Side-chain swaps in a nanobody against a Pseudomonas PAS domain S-box-containing protein

Target sequence: MFNKALKSELMARTAELATYKGLVGALERSMAVVEFSPDGKVLRANENFLSTMGYRADQLAGLSHRDFCTSALAGSAEYREFWNQLRAGQFVSGTFQRVGGQGQHIWLEASYNPVKDENGRVVKVVKYALDVTAKVASEAETRGRLAALDRAMAVIEFDLGGNVLTANDSSRS

Starting nanobody: QVQLVESGGGLVQAEGSLRLSCLVSGDDISDHHVGWYRQAPGKQREFVARIGFTGVEFYADSVRGRFTISKDNSKKTLYLQMGSLQPEDTAVYYCRLEEGDGYWGQGTQVTVSS

The predicted pose of the binder on its target:
Amino acid sequence: MFNKALKSELMARTAELATYKGLVGALERSMAVVEFSPDGKVLRANENFLSTMGYRADQLAGLSHRDFCTSALAGSAEYREFWNQLRAGQFVSGTFQRVGGQGQHIWLEASYNPVKDENGRVVKVVKYALDVTAKVASEAETRGRLAALDRAMAVIEFDLGGNVLTANDSSRS
Amino acid sequence: QVQLVESGGGLVQAEGSLRLSCLVSGDDISDHHVGWYRQAPGKQREFVARIGFTGVEFYADSVRGRFTISKDNSKKTLYLQMGSLQPEDTAVYYCRLEEGDGYWGQGTQVTVSS
């Protein structure tokens, strides 16, 4: 009879665990996921991450987060501070340029989420990411087209204004 | 003033071997992603192999099992050991340090005759 309270508590905690597993599973199906140790070693990655970054699963052993970063970033003080923040338990998010398995550049919109143990110590960092490479490329093209159009419109206005008084003579020099 | 100088190219018979070298001056190769690319006549430059900061090696599917990348940080030299060469491997081979817009060598010609 005294085990009734313990069994009820076990059932409640089991249901809670199943709920958390369901939520995590939904994210795993839709996003690229990779886990790192506090020192930046790859612990695991899901299939979305592997296909996004162009890696095979057998290449994960021995990889470090540095391997996904450009050389400029990996050698920077900003990179060391980034990992110091993660080890301190700070969440980090943003849009990041990364290097794929064949050296290709990939843009990830991502969050880095430290996971703590019962003592409050960071034991891993979970990254959730979306590949936004096509979006970044499209925005750069649109920005370039708008800049070119703006220059063309300024030339047209100068030609029309040149009939009034030439662009203001200063542009000829 | 990073400079990359490839060497070791040449003419080789099919199924033969060559070893390419890339001497880097003006920087340490340990601070960079380093790799090999190639360009055949009339084609775009394509990835061949690279080595990451932790020493993990990456290869194009077309060369996996036949080519081996390595580096010697103390000699500032990147290597590509090419075995079982085929006519399709004929190209100019370039080494690269990934930094800014990238640093490229001048290339070394590899020609594989049948």

Residues are numbered sequentially along each chain, not by an antibody scheme. The binder's CDR1 and CDR3 loops meet the target around Ser71. CDR2 lies across the target's helical residues Gln59, Gly62, Arg66 and Asp67 and reaches loops carrying Tyr55 and Gly101, while the binder's framework touches target Gln102.

All structures and outcomes here are computed predictions, plausible but unconfirmed by experiment. Each trial makes one swap in the baseline, the best design so far.

1. Does F58Y improve predicted binding, or is it a liability? It's a liability. In CDR2, the binder's Phe58 rests against target Tyr55, Gln59 and Gly101, but with tyrosine there is no reliable bound arrangement. The added hydroxyl may be hard to accommodate on this patch.

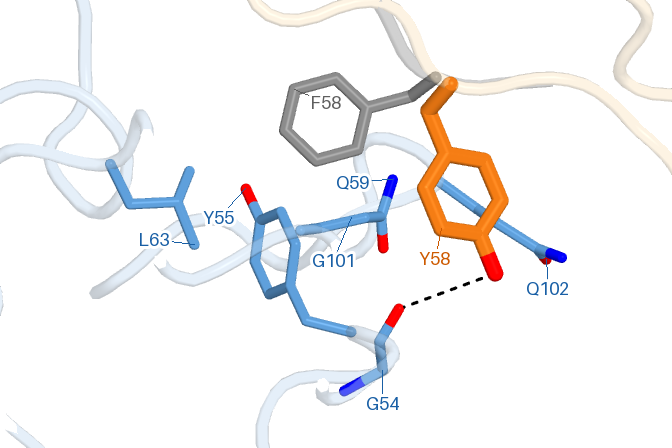
F58Y, with the old side chain in gray, the new one in orange, and target residues including Tyr55, Gln59 and Gly101 in blue. The close-ups each come from a single predicted structure, whose polar contacts are dashed; only those that persist from model to model count as bonds in the text.

2. Does D31W reduce how well the binder holds onto the target? Yes, the predicted hold is greatly reduced. Asp31 in CDR1 only grazes target Ser71, and the tryptophan version cannot be placed with confidence. Bulk may be the trouble, though so faint a contact explains little.

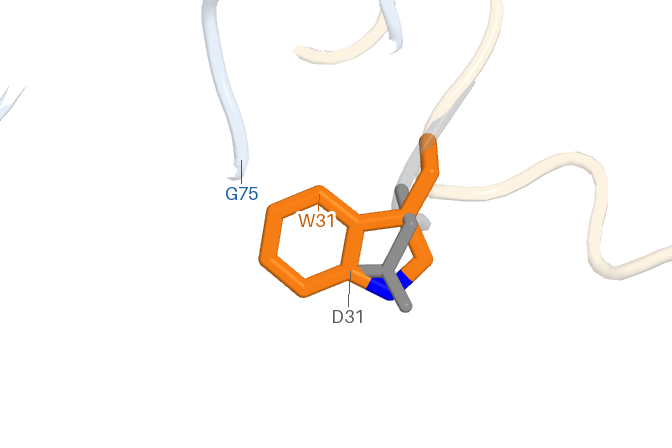
D31W, shown with target Gly75.

3. Say we put T54S into the binder: gain, loss, or no real change in binding? A predicted gain, and this becomes the baseline. Serine keeps this CDR2 position's hydrogen bonds to target Asp67 and the Gly62 backbone. Threonine's packing against Asp67 goes, as does a hydrogen bond from binder Arg50 to target Tyr55. The site appears to suit a hydroxyl without the neighboring methyl.

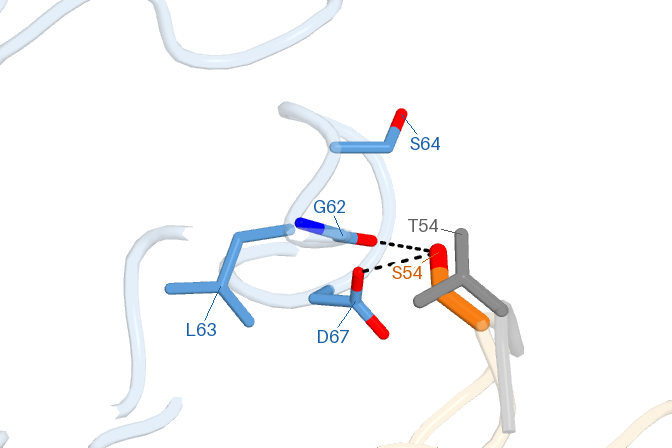
T54S, shown with target Gly62, Leu63, Ser64 and Asp67.

4. Would H33Y leave the nanobody binding any differently from the baseline? Yes, far more weakly, by prediction. His33 in CDR1 lies against target Asp67 and hydrogen-bonds to the Cys69 backbone. Tyrosine yields no dependable complex, perhaps because its larger, rigid ring cannot present a donor in the same place.

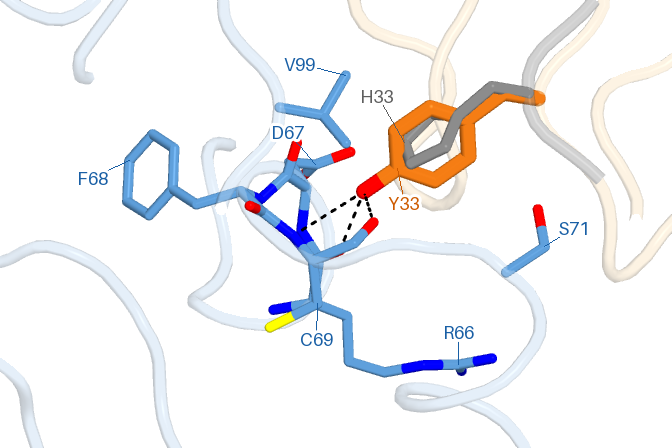
H33Y, shown with target Asp67, Cys69 and Ser71.

5. Is F58V a help to binding or a hindrance? A large predicted help, and it joins the baseline. Valine keeps contact with target Tyr55 and Gly101 but leaves Gln59, which now hydrogen-bonds to the backbone of binder Glu57. Binder Val56 gains contact with target Gly62, while binder Ser54 loses its bond there and binder Phe53 loses packing against target Asp67. A smaller side chain plausibly lets CDR2 settle better.

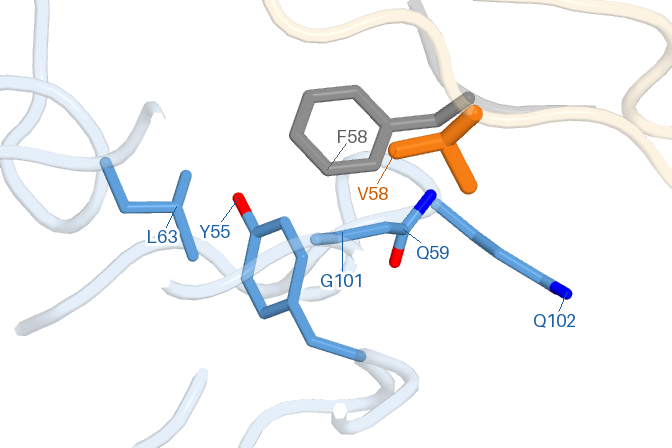
F58V, shown with target Tyr55, Gln59 and Gly101.

6. Does V56L loosen the binder's hold? Yes, the modelled hold is much looser. Val56 in CDR2 touches target Gln59, Gly62 and Leu63, and leucine trades Gly62 for Tyr55. Binder Val58 loses its own Tyr55 contact and binder Glu57 its bond to Gln59, although binder Glu99 picks up target Ala72. Leucine branches farther from the backbone and may crowd its neighbors.

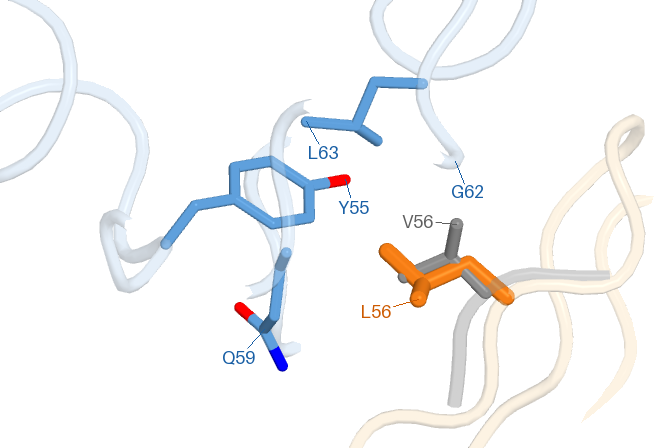
V56L, shown with target Tyr55, Gln59, Gly62 and Leu63.

7. Suppose we introduce G52V: gain, loss, or no real change? A gain in computed binding, carried into the baseline. Glycine in CDR2 scarcely reaches target Asp67, whereas valine sits against it, probably filling a gap. Hydrogen bonds also form from binder His32 to target Ser71 and from binder Ser54 to the target's Gly62 backbone.

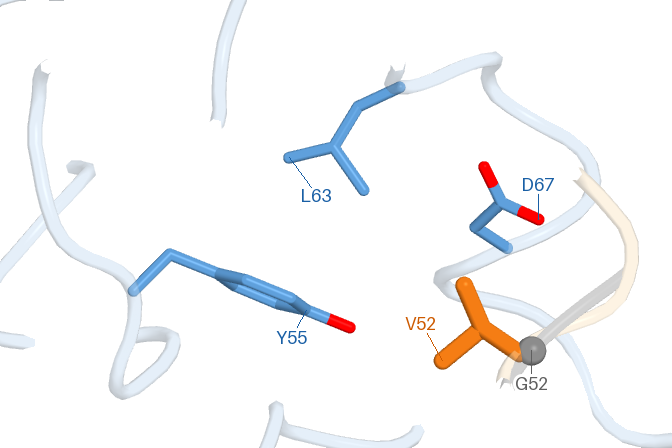
G52V, shown with target Tyr55, Leu63 and Asp67.

8. Would V52I make the nanobody bind any differently? Yes, it is predicted to bind more weakly, so valine stays. Isoleucine keeps the contact with target Asp67 and extends to Tyr55. An extra contact need not help, and here the space may fit only the smaller residue.

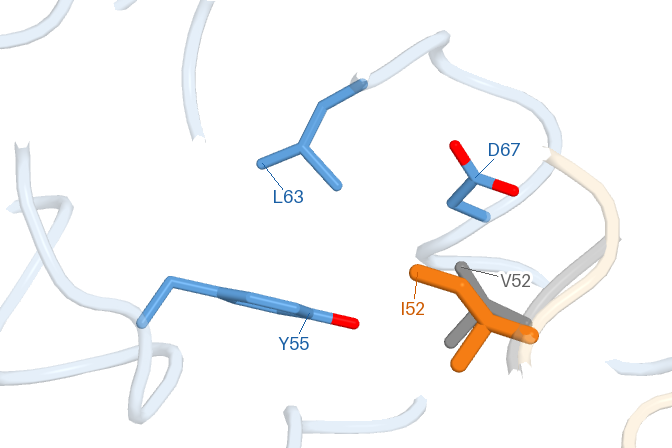
V52I, shown with target Tyr55, Leu63 and Asp67.

9. Does E98D improve binding, or is it a liability? Neither: it is predicted to be neutral and is not kept. Glu98 in CDR3 hydrogen-bonds to target Ser71 through its backbone, and aspartate does so through its side chain. Binder Glu99 gains contacts with target Thr70, Ser71 and Val99 while binder His32 loses its Ser71 bond, with no evident net benefit.

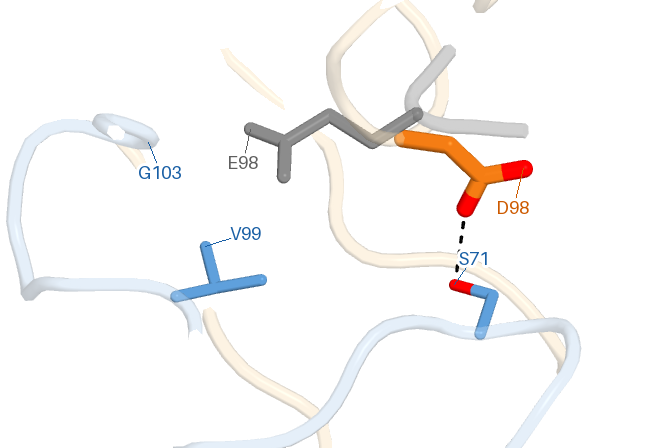
E98D, shown with target Ser71, Val99 and Gly103.

10. Does E99Y weaken the binder's grip? No, the expected grip is about the same, and the baseline stands. Glu99 in CDR3 has no lasting target contact, whereas tyrosine leans on target Ser71 and Ala72. Binder His32 loses its bond to Ser71, and the new packing may be too peripheral to matter.

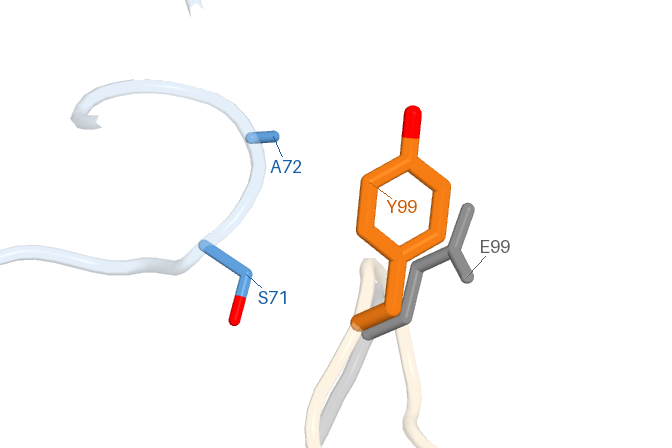
E99Y, shown with target Ser71 and Ala72.

11. Say we make H33K: gain, loss, or no real change? No real change is predicted, so histidine stays. Lysine keeps the hydrogen bond to the target's Cys69 backbone and replaces packing against Asp67 with a bond to its backbone. Binder Asp31 gains a salt bridge to target Arg66, and binder His32 loses its bond to target Ser71. A flexible donor seems able to stand in for histidine.

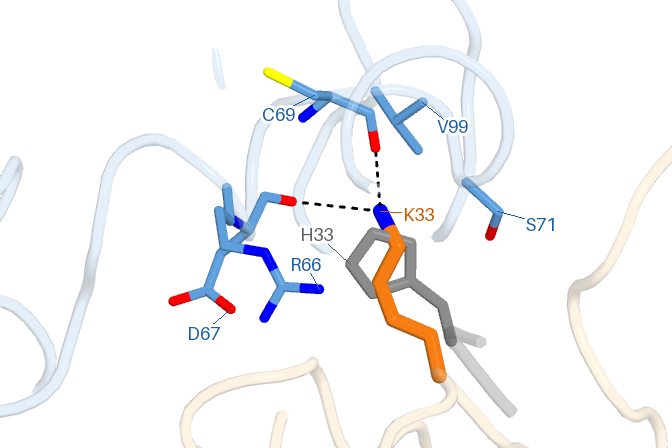
H33K, shown with target Arg66, Asp67 and Cys69.

12. Would G100N leave binding any different from the baseline? No, essentially no different in the prediction, and it is set aside. The binder's Gly100 in CDR3 makes no consistent contact, and asparagine merely brushes target His105, probably too lightly to count. The bond from binder His32 to target Ser71 again disappears.

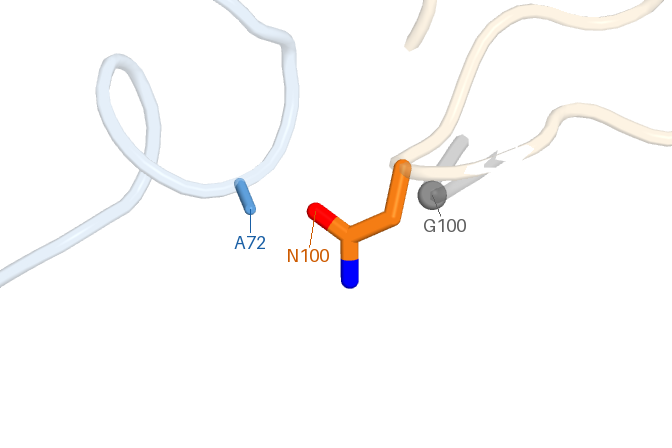
G100N, shown with target Ala72.

13. Is E98S an asset or a liability? Neither, as modelled, so glutamate remains. Serine bonds to target Ser71 through its side chain instead of its backbone. Binder His33 and Glu99 gain bonds to Ser71 as binder His32 loses one, and Glu99 also meets target Thr70. The bonds around Ser71 look largely interchangeable.

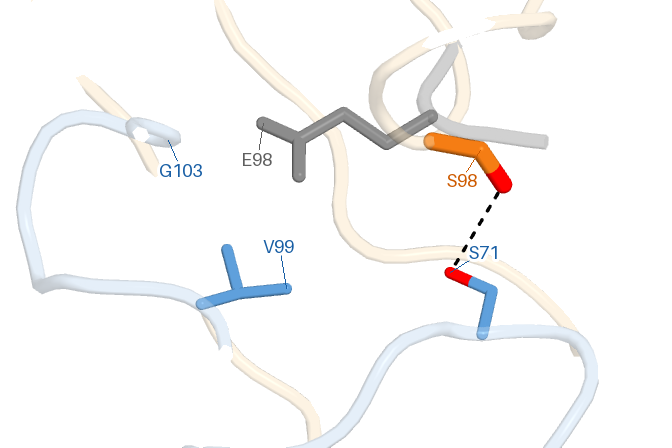
E98S, shown with target Ser71, Val99 and Gly103.

14. Does V58I reduce the binder's hold? No, the computed hold is about the same, and valine stays. Both residues contact target Tyr55 and Gly101, suggesting that either compact, branched side chain fits. The bond from binder Glu57 to target Gln59 is lost without apparent cost, so it is unlikely to explain the earlier outcomes alone.

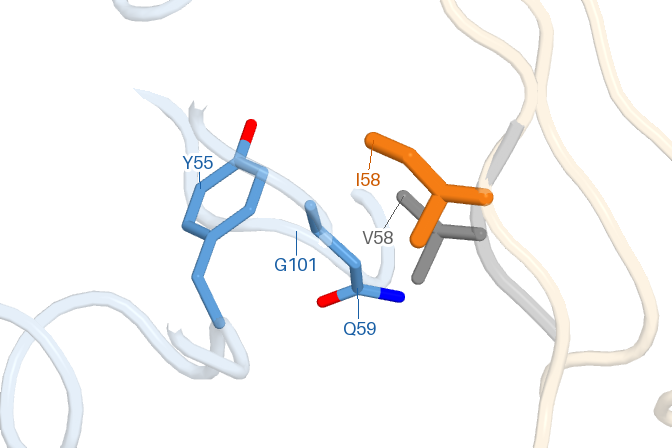
V58I, shown with target Tyr55, Gln59 and Gly101.

15. Suppose the binder carries H33D: gain, loss, or no real change? A large loss in predicted binding. Histidine's contacts with target Asp67 and Cys69 give way to an uncertain placement of the binder. Aspartate would bring negative charge near Asp67 and lacks the donor that histidine and lysine share, which may explain the drop.

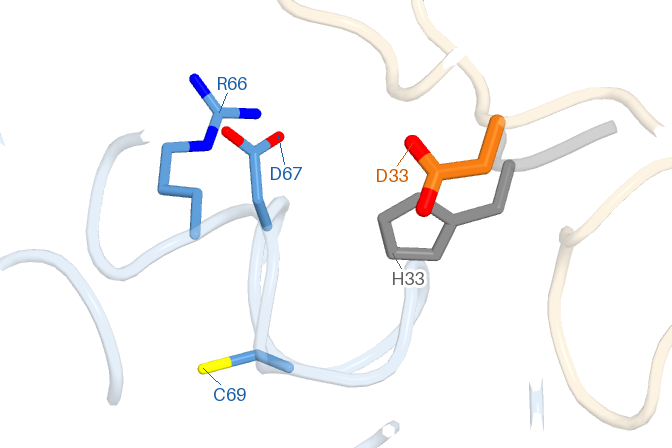
H33D, shown with target Arg66, Asp67 and Cys69.

16. Would V56I change how strongly the nanobody binds? No, hardly at all in the prediction, and the baseline stands. Isoleucine touches target Gln59, Gly62 and Leu63 just as valine does. Both branch at the beta carbon, unlike leucine, so shape seems to matter more than size here.

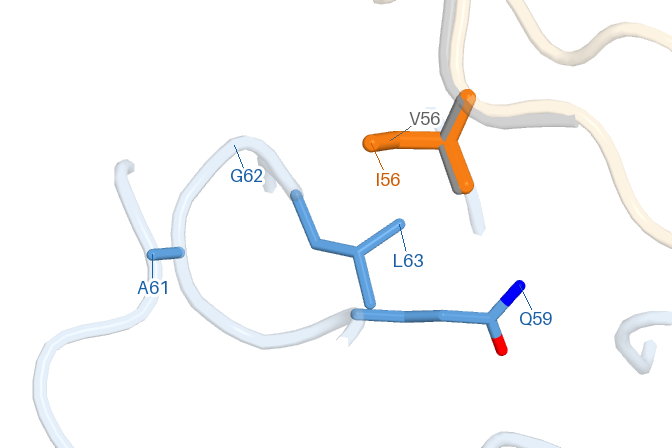
V56I, shown with target Gln59, Gly62 and Leu63.

17. Does S54H help binding or hurt it? It is predicted to hurt. Histidine keeps serine's hydrogen bonds to target Asp67 and adds packing against Ser64, Arg66 and Asp67, but loses the bond to the target's Gly62 backbone. Since threonine also trails serine, this position probably has little room to spare.

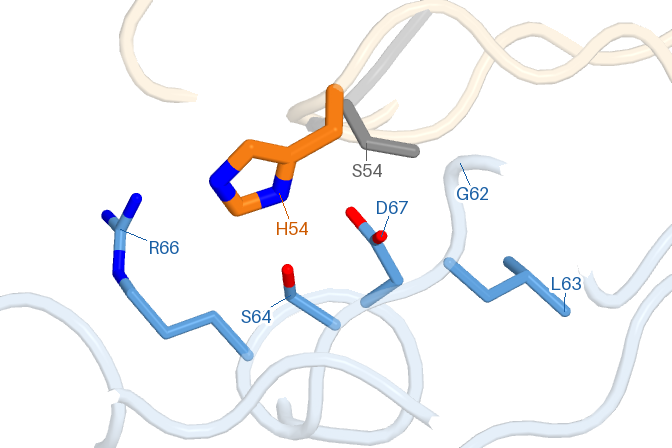
S54H, shown with target Gly62, Ser64, Arg66 and Asp67.

18. Does H32N lessen the binder's grip? No, the modelled grip is essentially unaffected, and histidine stays. Asparagine at this CDR1 position hydrogen-bonds to target Ser71 as histidine does, so the ring appears dispensable.

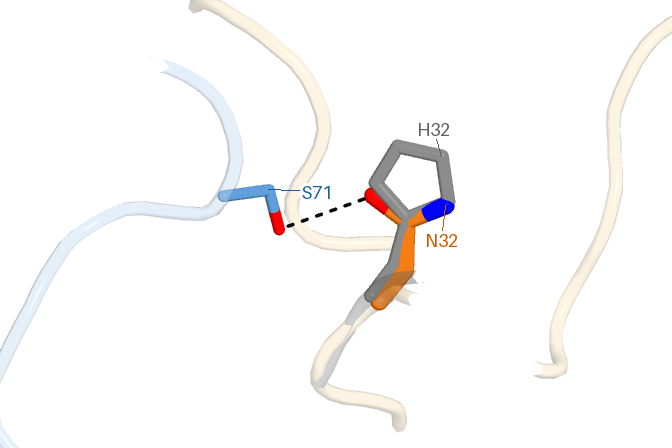
H32N, shown with target Ser71.

The best design carries T54S, F58V and G52V, all in CDR2. It is predicted to bind far better than the starting nanobody, with a confidently modelled interface.

Final sequence: QVQLVESGGGLVQAEGSLRLSCLVSGDDISDHHVGWYRQAPGKQREFVARIVFSGVEVYADSVRGRFTISKDNSKKTLYLQMGSLQPEDTAVYYCRLEEGDGYWGQGTQVTVSS

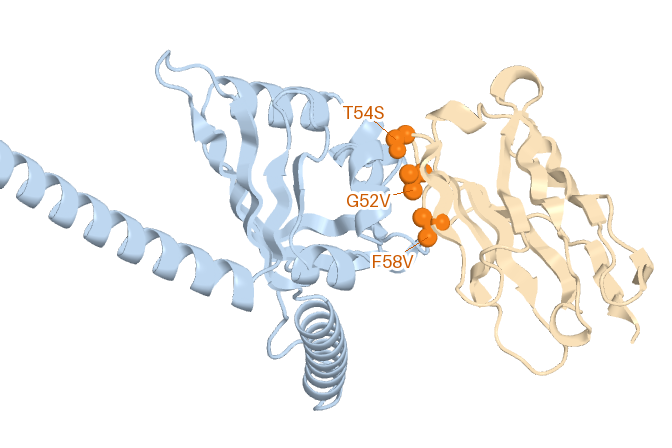
The whole final complex, with the target in pale blue, the binder in pale orange and the side chains changed by G52V, T54S and F58V as orange spheres.

Against this target, the predictions favor a compact CDR2 fitted around target Asp67 and the neighboring Tyr55 and Leu63 surface. That means valine at binder position 52, a small hydrogen-bonding serine at 54, and valine or isoleucine at 56 and 58. In CDR1, position 33 does best with histidine or lysine bonding to the target's Cys69 backbone. Binder Phe53 covers the target from Arg66 to Ala74, and binder Tyr37, Phe47 and Arg50 meet its Gly100 to Gly103 stretch, though no trial tests these four.

Binder positions 32 and 98 to 100 tolerate the swaps tried but gain nothing from them. The predictions argue against tryptophan at 31, tyrosine or aspartate at 33, isoleucine at 52, histidine at 54, leucine at 56 and aromatic rings at 58. Across this site, they favor a well-fitting side chain over one that simply touches more of the target.